Mutating a minibinder against a DinB-like protein

The target is a DinB-like domain-containing protein from unclassified Acidobacteriota, and the sequence here may be just one domain of it. The site spans several helices and their neighboring loops, with a mix of hydrophobic, polar and charged side chains.

Target sequence: MHATIRRDIAEAAEAMTAEDFAFKPTPEVRSFGQLVGHVINANFFFCSQAKGEAAPATTNFERVAEKAALIKGLTDALAYCDTVYDSTTDANFNQAVTLPGFPGMNPKTATTRGTVLMFNTTHNNEHYGNVVVYLRLKGKVPPSTARARALKRQ

The starting minibinder, 67 residues long: MNLNEKLIELAKKVPKGGTAKKLLDKVEELVQEYRDEDDDDDDDDGFDSIVMFQTFQEVQEIFKKKQ

The two are predicted to dock like this:
């Protein structure tokens, strides 16, 4: 359901060294740690809005520098989202949600639980595409690439 | 077809009695396929947030009508 992208992102973050978390391909882009922090923040935001509750964490993870803290934040955010995806039913899929602060839809966007969760899935996959570039620049094989190679051998 | 069109077609092909959880899984599969096809490409092929959001609203409406 949401498990494949969770595994890819988590394994990618583990593969980068503590020093790699400060790495920026160019000065204009996020460091790897900031990219992980952005993913953490977004997962807490979208999943809490889909569920209709306050996010369980208030930390701005884009301001967190330490790998261990970011790995914990990522684990917590992805586990939180797993509970929201897993509790989704046909009955609550269409449940109304007002999504605050969505770009291009100011001040608030009326939508549904299902729309927000599908958007979160897309957002995670978009940023994993960015994560892949950071991994390759640091000489790491992306988890999705490793898995694809293992499947072809079967 | 572009990703948005593929997502709309996916929604149209959901069988009667298809579940929200299966739709979420299929959406992830399709999005991951789109992501993976571009991994050798250095073009900035990121998702357009407004267009994607509008597409998922349509996907959800199609699914709702099948209930």
């Amino acid at each position: 359901m949401h498990a494949t992208i969770r595994r890819d992102i988590a394994e990618a973050a583990e593969a980068m060294t503590a020093e790699d978390f400060a790495f920026k391909p160019t000065p204009e882009v996020r460091s790897f740690g900031q990219l992980v922090g952005h993913v953490i923040n977004a997962n807490f935001f979208f999943c809490s809005q889909a569920k209709g509750e306050a996010a369980p964490a208030t930390t701005n993870f884009e301001r967190v520098a330490e790998k261990a803290a970011l790995i914990k934040g990522l684990t917590d955010a992805l586990a939180y989202c797993d509970t929201v995806y897993d509790s989704t039913t046909d009955a609550n899929f269409n449940q109304a949600v007002t999504l605050p602060g969505f770009p291009g839809m100011n001040p608030k966007t009326a939508t549904t639980r299902g729309t927000v969760l599908m958007f979160n899935t897309t957002h995670n996959n978009e940023h994993y595409g960015n994560v892949v570039v950071y991994l390759r620049l640091k000489g790491k094989v992306p988890p999705s690439t490793a898995r694809a190679r293992a499947l072809k051998r079967q | 077809m572009n990703l948005n069109e593929k997502l709309i077609e996916l929604a149209k092909k959901v069988p009667k009695g298809g579940t929200a959880k299966k739709l979420l899984d299929k959406v992830e599969e399709l999005v991951q396929e789109y992501r993976d096809e571009d991994d050798d490409d250095d073009d900035d092929d990121g998702f357009d947030s407004i267009v994607m959001f509008q597409t998922f609203q349509e996907v959800q409406e199609i699914f709702k009508k099948k209930q």

All structures and outcomes here come from computation, not from experiment. Each variant is built on and compared with the baseline, meaning the best design so far.

How would Q60D change the interaction with the target? It is predicted to change little, so the baseline stays. In the binder's third helix, Q60 hydrogen bonds to the target's N94, T112 and T115, and to the backbone of F93 and T115. The shorter aspartate gives up the backbone bonds and a contact with target G114 but keeps the other bonds, which may be enough.

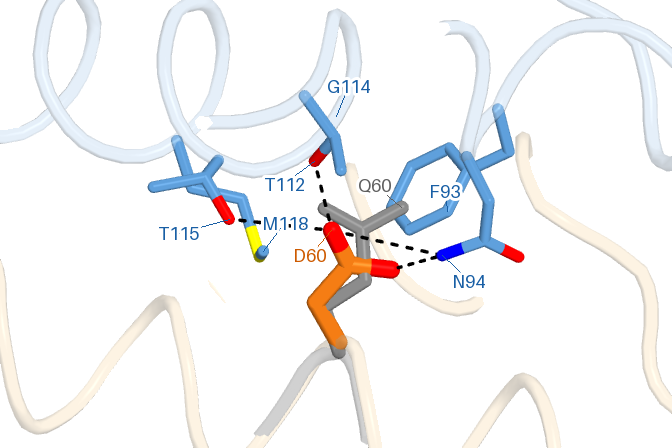
Q60D, with the old side chain in gray, the new one in orange, and target residues including F93, N94, T112 and T115 in blue. Throughout, dashed lines are the polar contacts of just the one model drawn; only those that persist from model to model count as bonds in the text.

What happens to predicted affinity with Q32N+F53Y? It falls, and neither mutation is kept. Binder F53, on the third helix, nestles among the target's L99, F102, M105, T109, T111, T115 and F119. Tyrosine retains only T111, T115 and F119, perhaps because its hydroxyl fits poorly in greasy surroundings. Position 32, on the second helix, only grazes the target before and after, but it could share the blame.

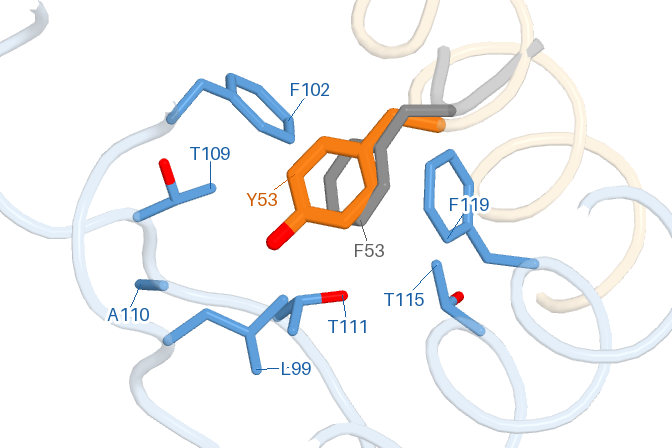
F53Y among target residues including L99, F102, T111, T115 and F119.

Imagine a binder that differs from the baseline only by F53N: how would its affinity compare? It is predicted to be far lower. The small, polar asparagine leaves the pocket almost empty, just brushing target T115, and binder M52 and F56 also lose some contact. This lone mutation suggests that burying a large hydrophobic group here matters greatly, and F53 stays.

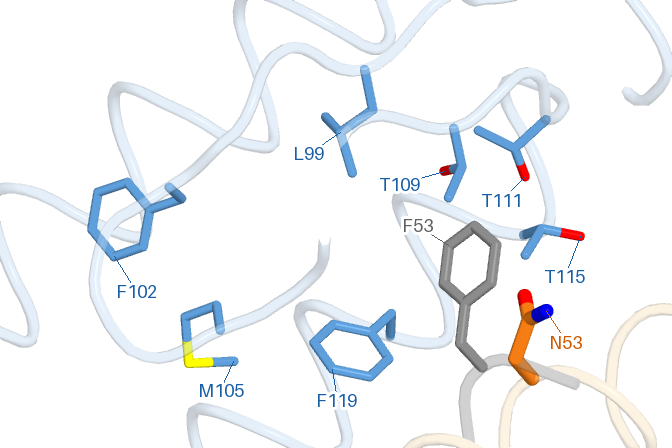
F53N with target residues including L99, F102, M105, T115 and F119.

How would A20R+F53Q affect binding? It is predicted to weaken it severely, and the pair is dropped. In the baseline, binder A20 on the second helix lies against target F93 and bonds through its backbone to D90. The variant cannot be placed reliably on the target, so its contacts are unknown. Arginine may crowd a tight spot while glutamine takes away the pocket's aromatic ring, but the effects cannot be separated.

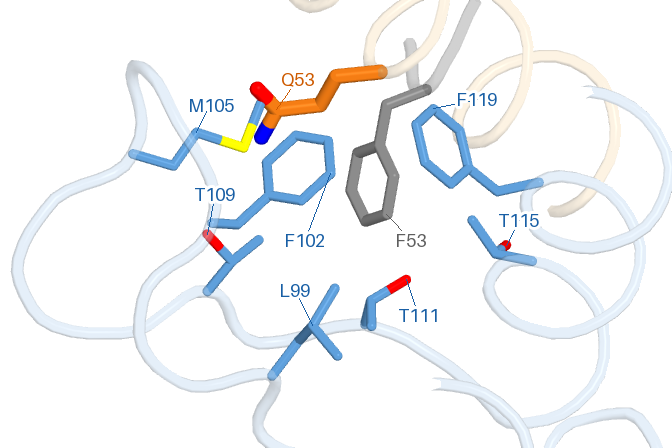
F53Q, with the variant laid onto the baseline's pose, near target L99, F102, M105 and F119.

How does predicted affinity respond to E28R+Q32N? It drops sharply, so the baseline stands. Binder E28, on the second helix, touches target H2 and T121 and hydrogen bonds to the backbone of I5. Arginine touches M1 and T121 and loses that bond, while position 32 remains marginal. A long, positive side chain may suit the target's N-terminal stretch poorly, although E28R is not tested alone.

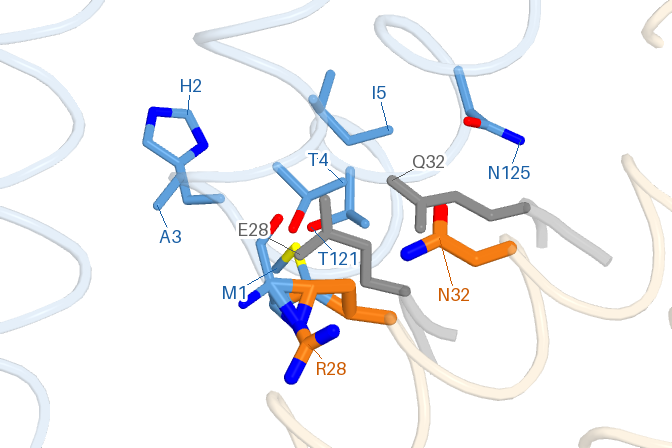
E28R+Q32N beside target residues M1 through I5, T121 and N125.

How would a binder carrying just I50E compare with the baseline? Its predicted affinity is higher, and it becomes the new baseline. Isoleucine, early in the third helix, touches only target G104. Glutamate rests against M105, hydrogen bonds to N106 and its backbone, and forms a salt bridge with K108. This target loop offers hydrogen bond donors and a positive charge, which a carboxylate can probably exploit better than a hydrocarbon can.

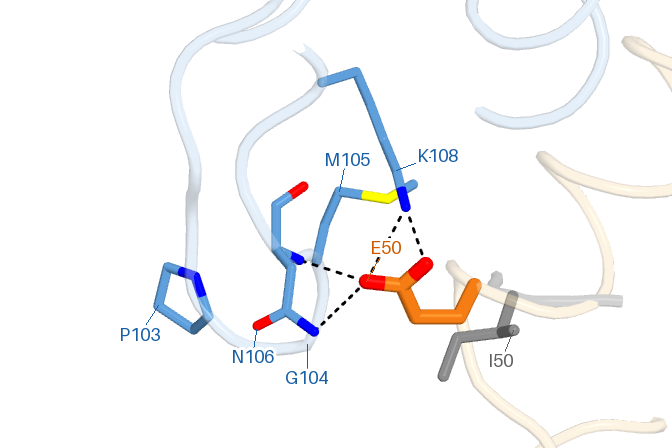
I50E by the target loop containing G104, M105, N106 and K108.

What would E50Q do to the interaction? It is expected to weaken it, so E50 stays. Glutamine is about the same size but neutral, and it trades the contacts with target M105, N106 and K108 for a hydrogen bond to the backbone of G104. That points to charge as part of glutamate's advantage.

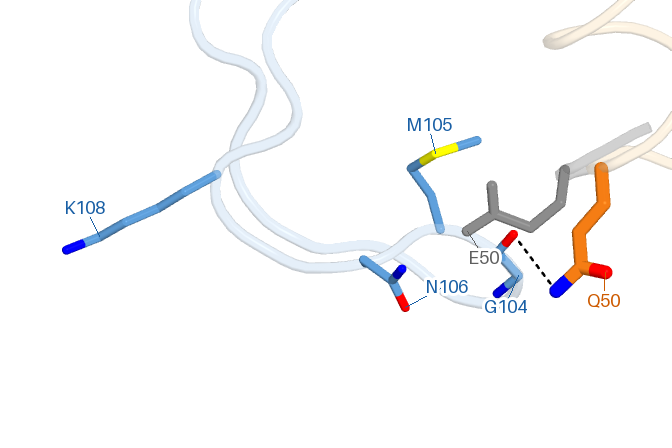
E50Q with target G104, M105, N106 and K108.

Does predicted affinity move with K21Q? It holds steady, and the baseline is unchanged. Binder K21, on the second helix, touches target M1 and D86 and bonds to the D86 backbone. Glutamine bonds to the backbone of Y85 and T88 instead, apparently an even exchange.

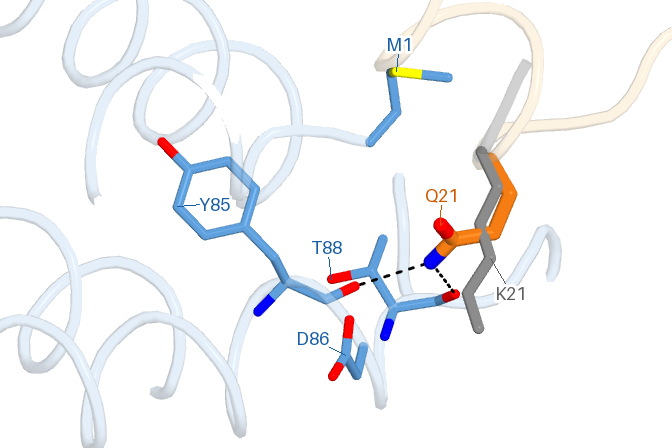
K21Q near target M1, Y85, D86 and T88.

Suppose the only change is F56L: where would affinity stand? It is predicted to be higher, and L56 joins E50 in the baseline. Phenylalanine at this third-helix position meets target M118, F119 and T122. Leucine keeps M118 and F119 and lets go of T122, while binder L23 now reaches M118. A smaller hydrophobic side chain may let the binder's helices settle more comfortably against the target.

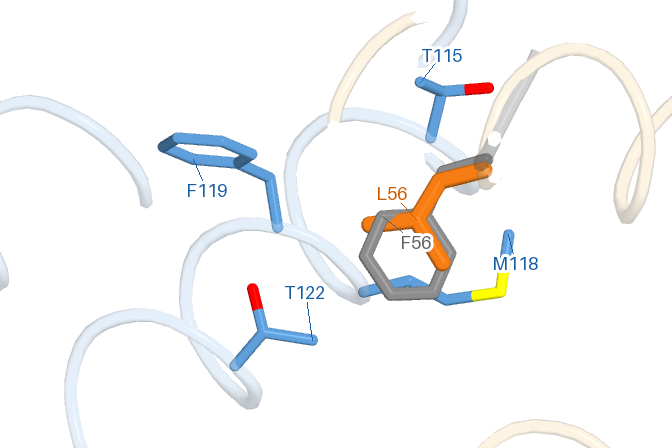
F56L facing target T115, M118, F119 and T122.

How would D25E alter the interaction? It likely wouldn't, according to the prediction, and D25 stays. This second-helix aspartate hydrogen bonds to the backbone of target M1, whereas glutamate only skims that residue. A bond to the very end of a chain, which is often mobile, may be worth little.

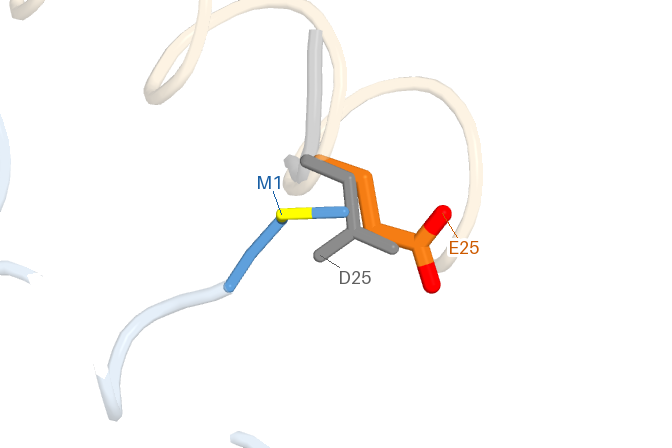
D25E next to target M1.

What is the effect of E28H on predicted affinity? It stays level, so E28 remains. Histidine loses the bond to the backbone of target I5, but hydrogen bonds to T121 and leans against Y85. Glutamate thus appears replaceable when the substitute finds partners of its own.

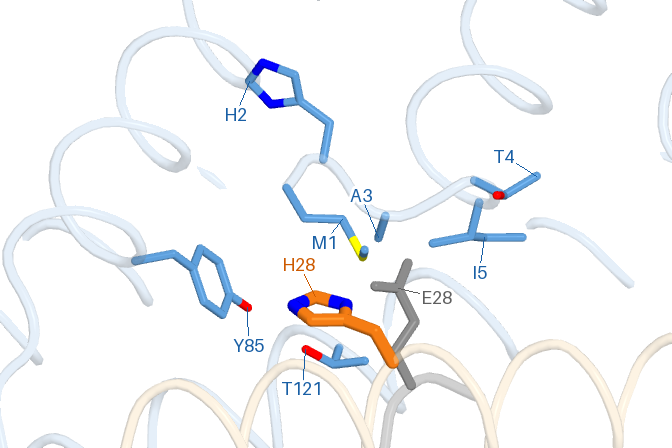
E28H with target residues including I5, Y85 and T121.

Picture the baseline with L56Y+F63H: how would it compare? Its predicted affinity is lower, and the pair is set aside. Binder Y56 adds a contact with target T115 and a hydrogen bond to T122. Farther along the third helix, H63 keeps the contact with target F93 and bonds to D90 and N94. However, binder L23 and V31 lose touch with target M118 and T122, respectively, and binder Q60 loses its bond to the F93 backbone. The new hydrogen bonds seem not to compensate.

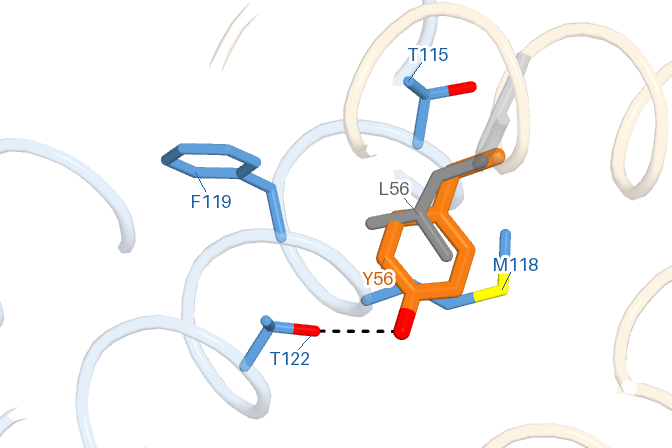
L56Y from the paired variant, with target T115, M118, F119 and T122.

Would D25L change the interaction with the target? No real change is predicted, and the baseline stays. Like glutamate, leucine loses the bond to the backbone of target M1 and makes only glancing contact. With acidic and hydrophobic side chains faring alike, position 25 looks peripheral.

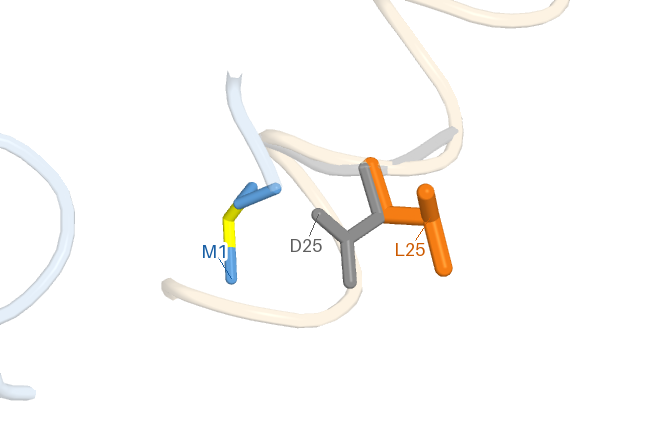
D25L next to target M1.

What does L56Y alone do to predicted affinity? It lowers it, so L56 is retained. Tyrosine again bonds to target T122, and binder L23 and V31 again lose their contacts with target M118 and T122. This mutation could therefore explain the paired variant's decline without F63H. Leucine outperforms both aromatic residues here, plausibly because a bulky ring holds the second helix away from the target.

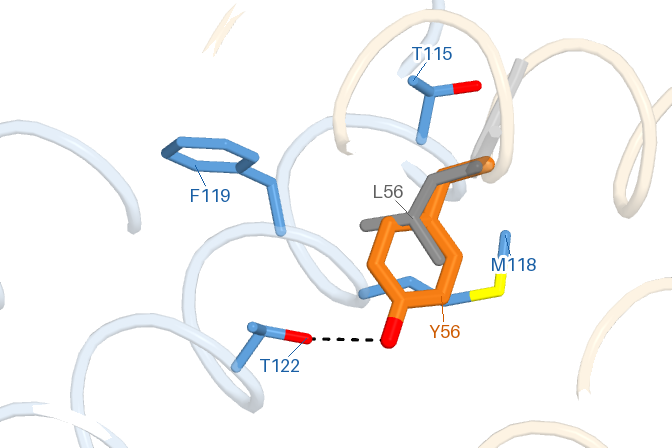
L56Y alone, with target T115, M118, F119 and T122.

If the binder differed only by R35Q+F63W, how would its affinity compare? It is predicted to be higher, and both mutations enter the baseline. At the end of the second helix, Q35 gives up arginine's salt bridge with target D8, keeps its contacts with N125 and Y128, and gains a contact with I5 and a backbone hydrogen bond to S144. The broader ring of binder W63 covers target D90 as well as F93. Either change could improve the fit, and neither is tested alone.

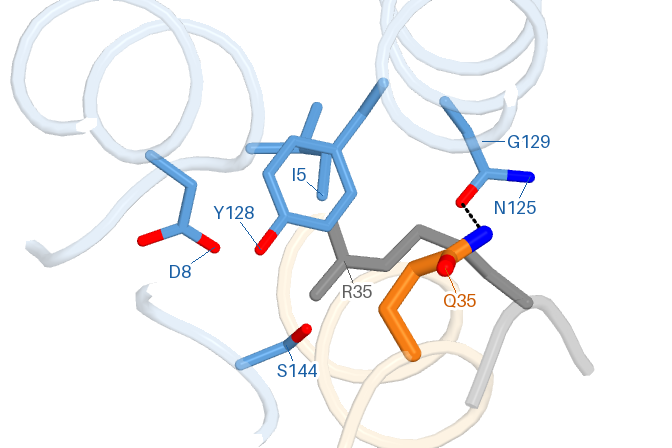
R35Q among target residues including I5, D8, N125, Y128 and S144.

How would M52I influence binding? It is expected to leave it about the same, and M52 stays. Both side chains lie against target F119 and T122 from the third helix, so this patch seems to accept a flexible or a branched hydrophobic group.

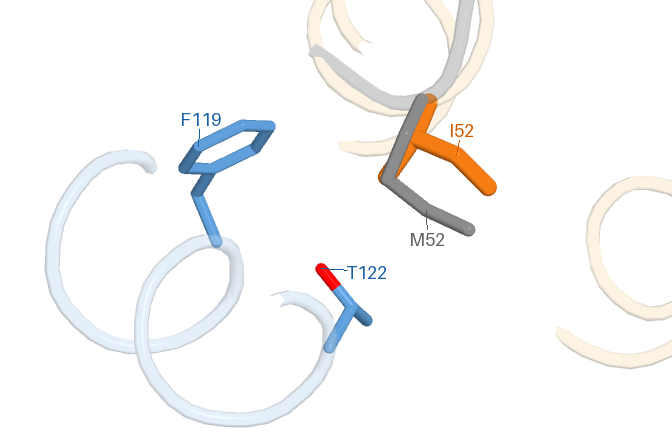
M52I against target F119 and T122.

How does predicted affinity respond to Q60D on the present baseline? It holds steady again, and Q60 stays. Aspartate keeps the hydrogen bonds to target N94, T112 and T115 while losing those to the backbone. The bonds that both side chains share may be the more useful ones.

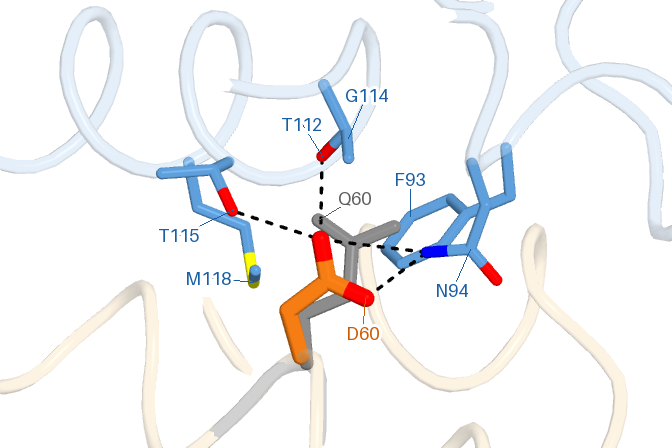
Q60D with target residues including F93, N94, T112 and T115.

Imagine changing only T19S: how would affinity compare? It is predicted to be comparable, so T19 is kept. Either residue in this binder loop makes only faint contact with target D90. Elsewhere, binder E50 loses its salt bridge to target K108 and its bond to the N106 backbone. The contacts do not explain why that costs nothing, which is a reason not to lean too hard on any single modelled bond.

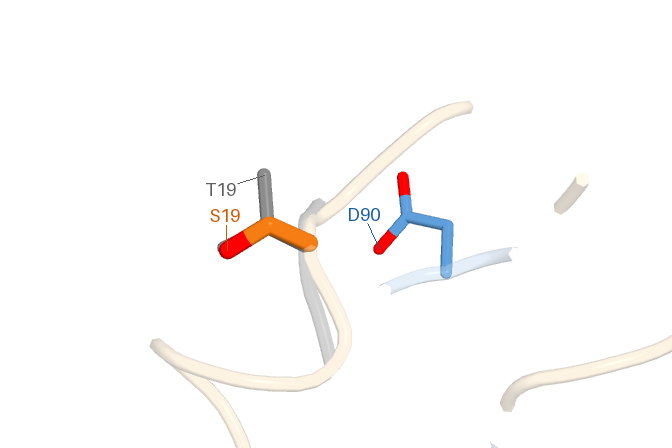
T19S near target D90.

The best design overall carries R35Q+I50E+F56L+F63W. It is predicted to bind far better than the starting design, and its interface is modelled with confidence.

Final sequence: MNLNEKLIELAKKVPKGGTAKKLLDKVEELVQEYQDEDDDDDDDDGFDSEVMFQTLQEVQEIWKKKQ

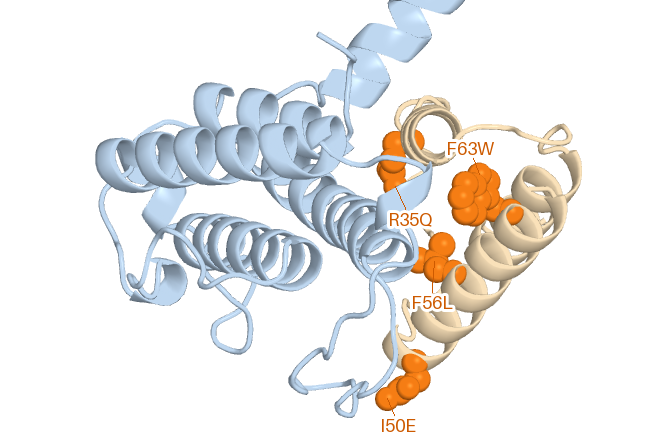
The final complex, with the target in pale blue, the binder in pale orange, and the side chains changed by R35Q+I50E+F56L+F63W as orange spheres.

For this target, the predictions favor a well-fitted hydrophobic center with polar contacts around it. On the binder, that means phenylalanine at 53 for the pocket lined by target L99, M105 and F119, and leucine at 56 against target M118 and F119, with methionine or isoleucine at 52. Binder L23, L24, V27 and V31 extend this surface in the model, though they are not varied. Around the center, the predictions favor glutamate at 50, facing target N106 and K108, and glutamine at 35 together with tryptophan at 63. Position 60 accepts glutamine or aspartate and position 28 glutamate or histidine, all of which make hydrogen bonds, while 19, 21 and 25 tolerate the changes tried.

The predictions argue against a small polar residue at 53, an aromatic ring at 56 and removing the charge at 50. The pairs Q32N+F53Y, A20R+F53Q and E28R+Q32N also fare poorly. Extra hydrogen bonds appear to be a bad trade here when they come at the cost of hydrophobic fit.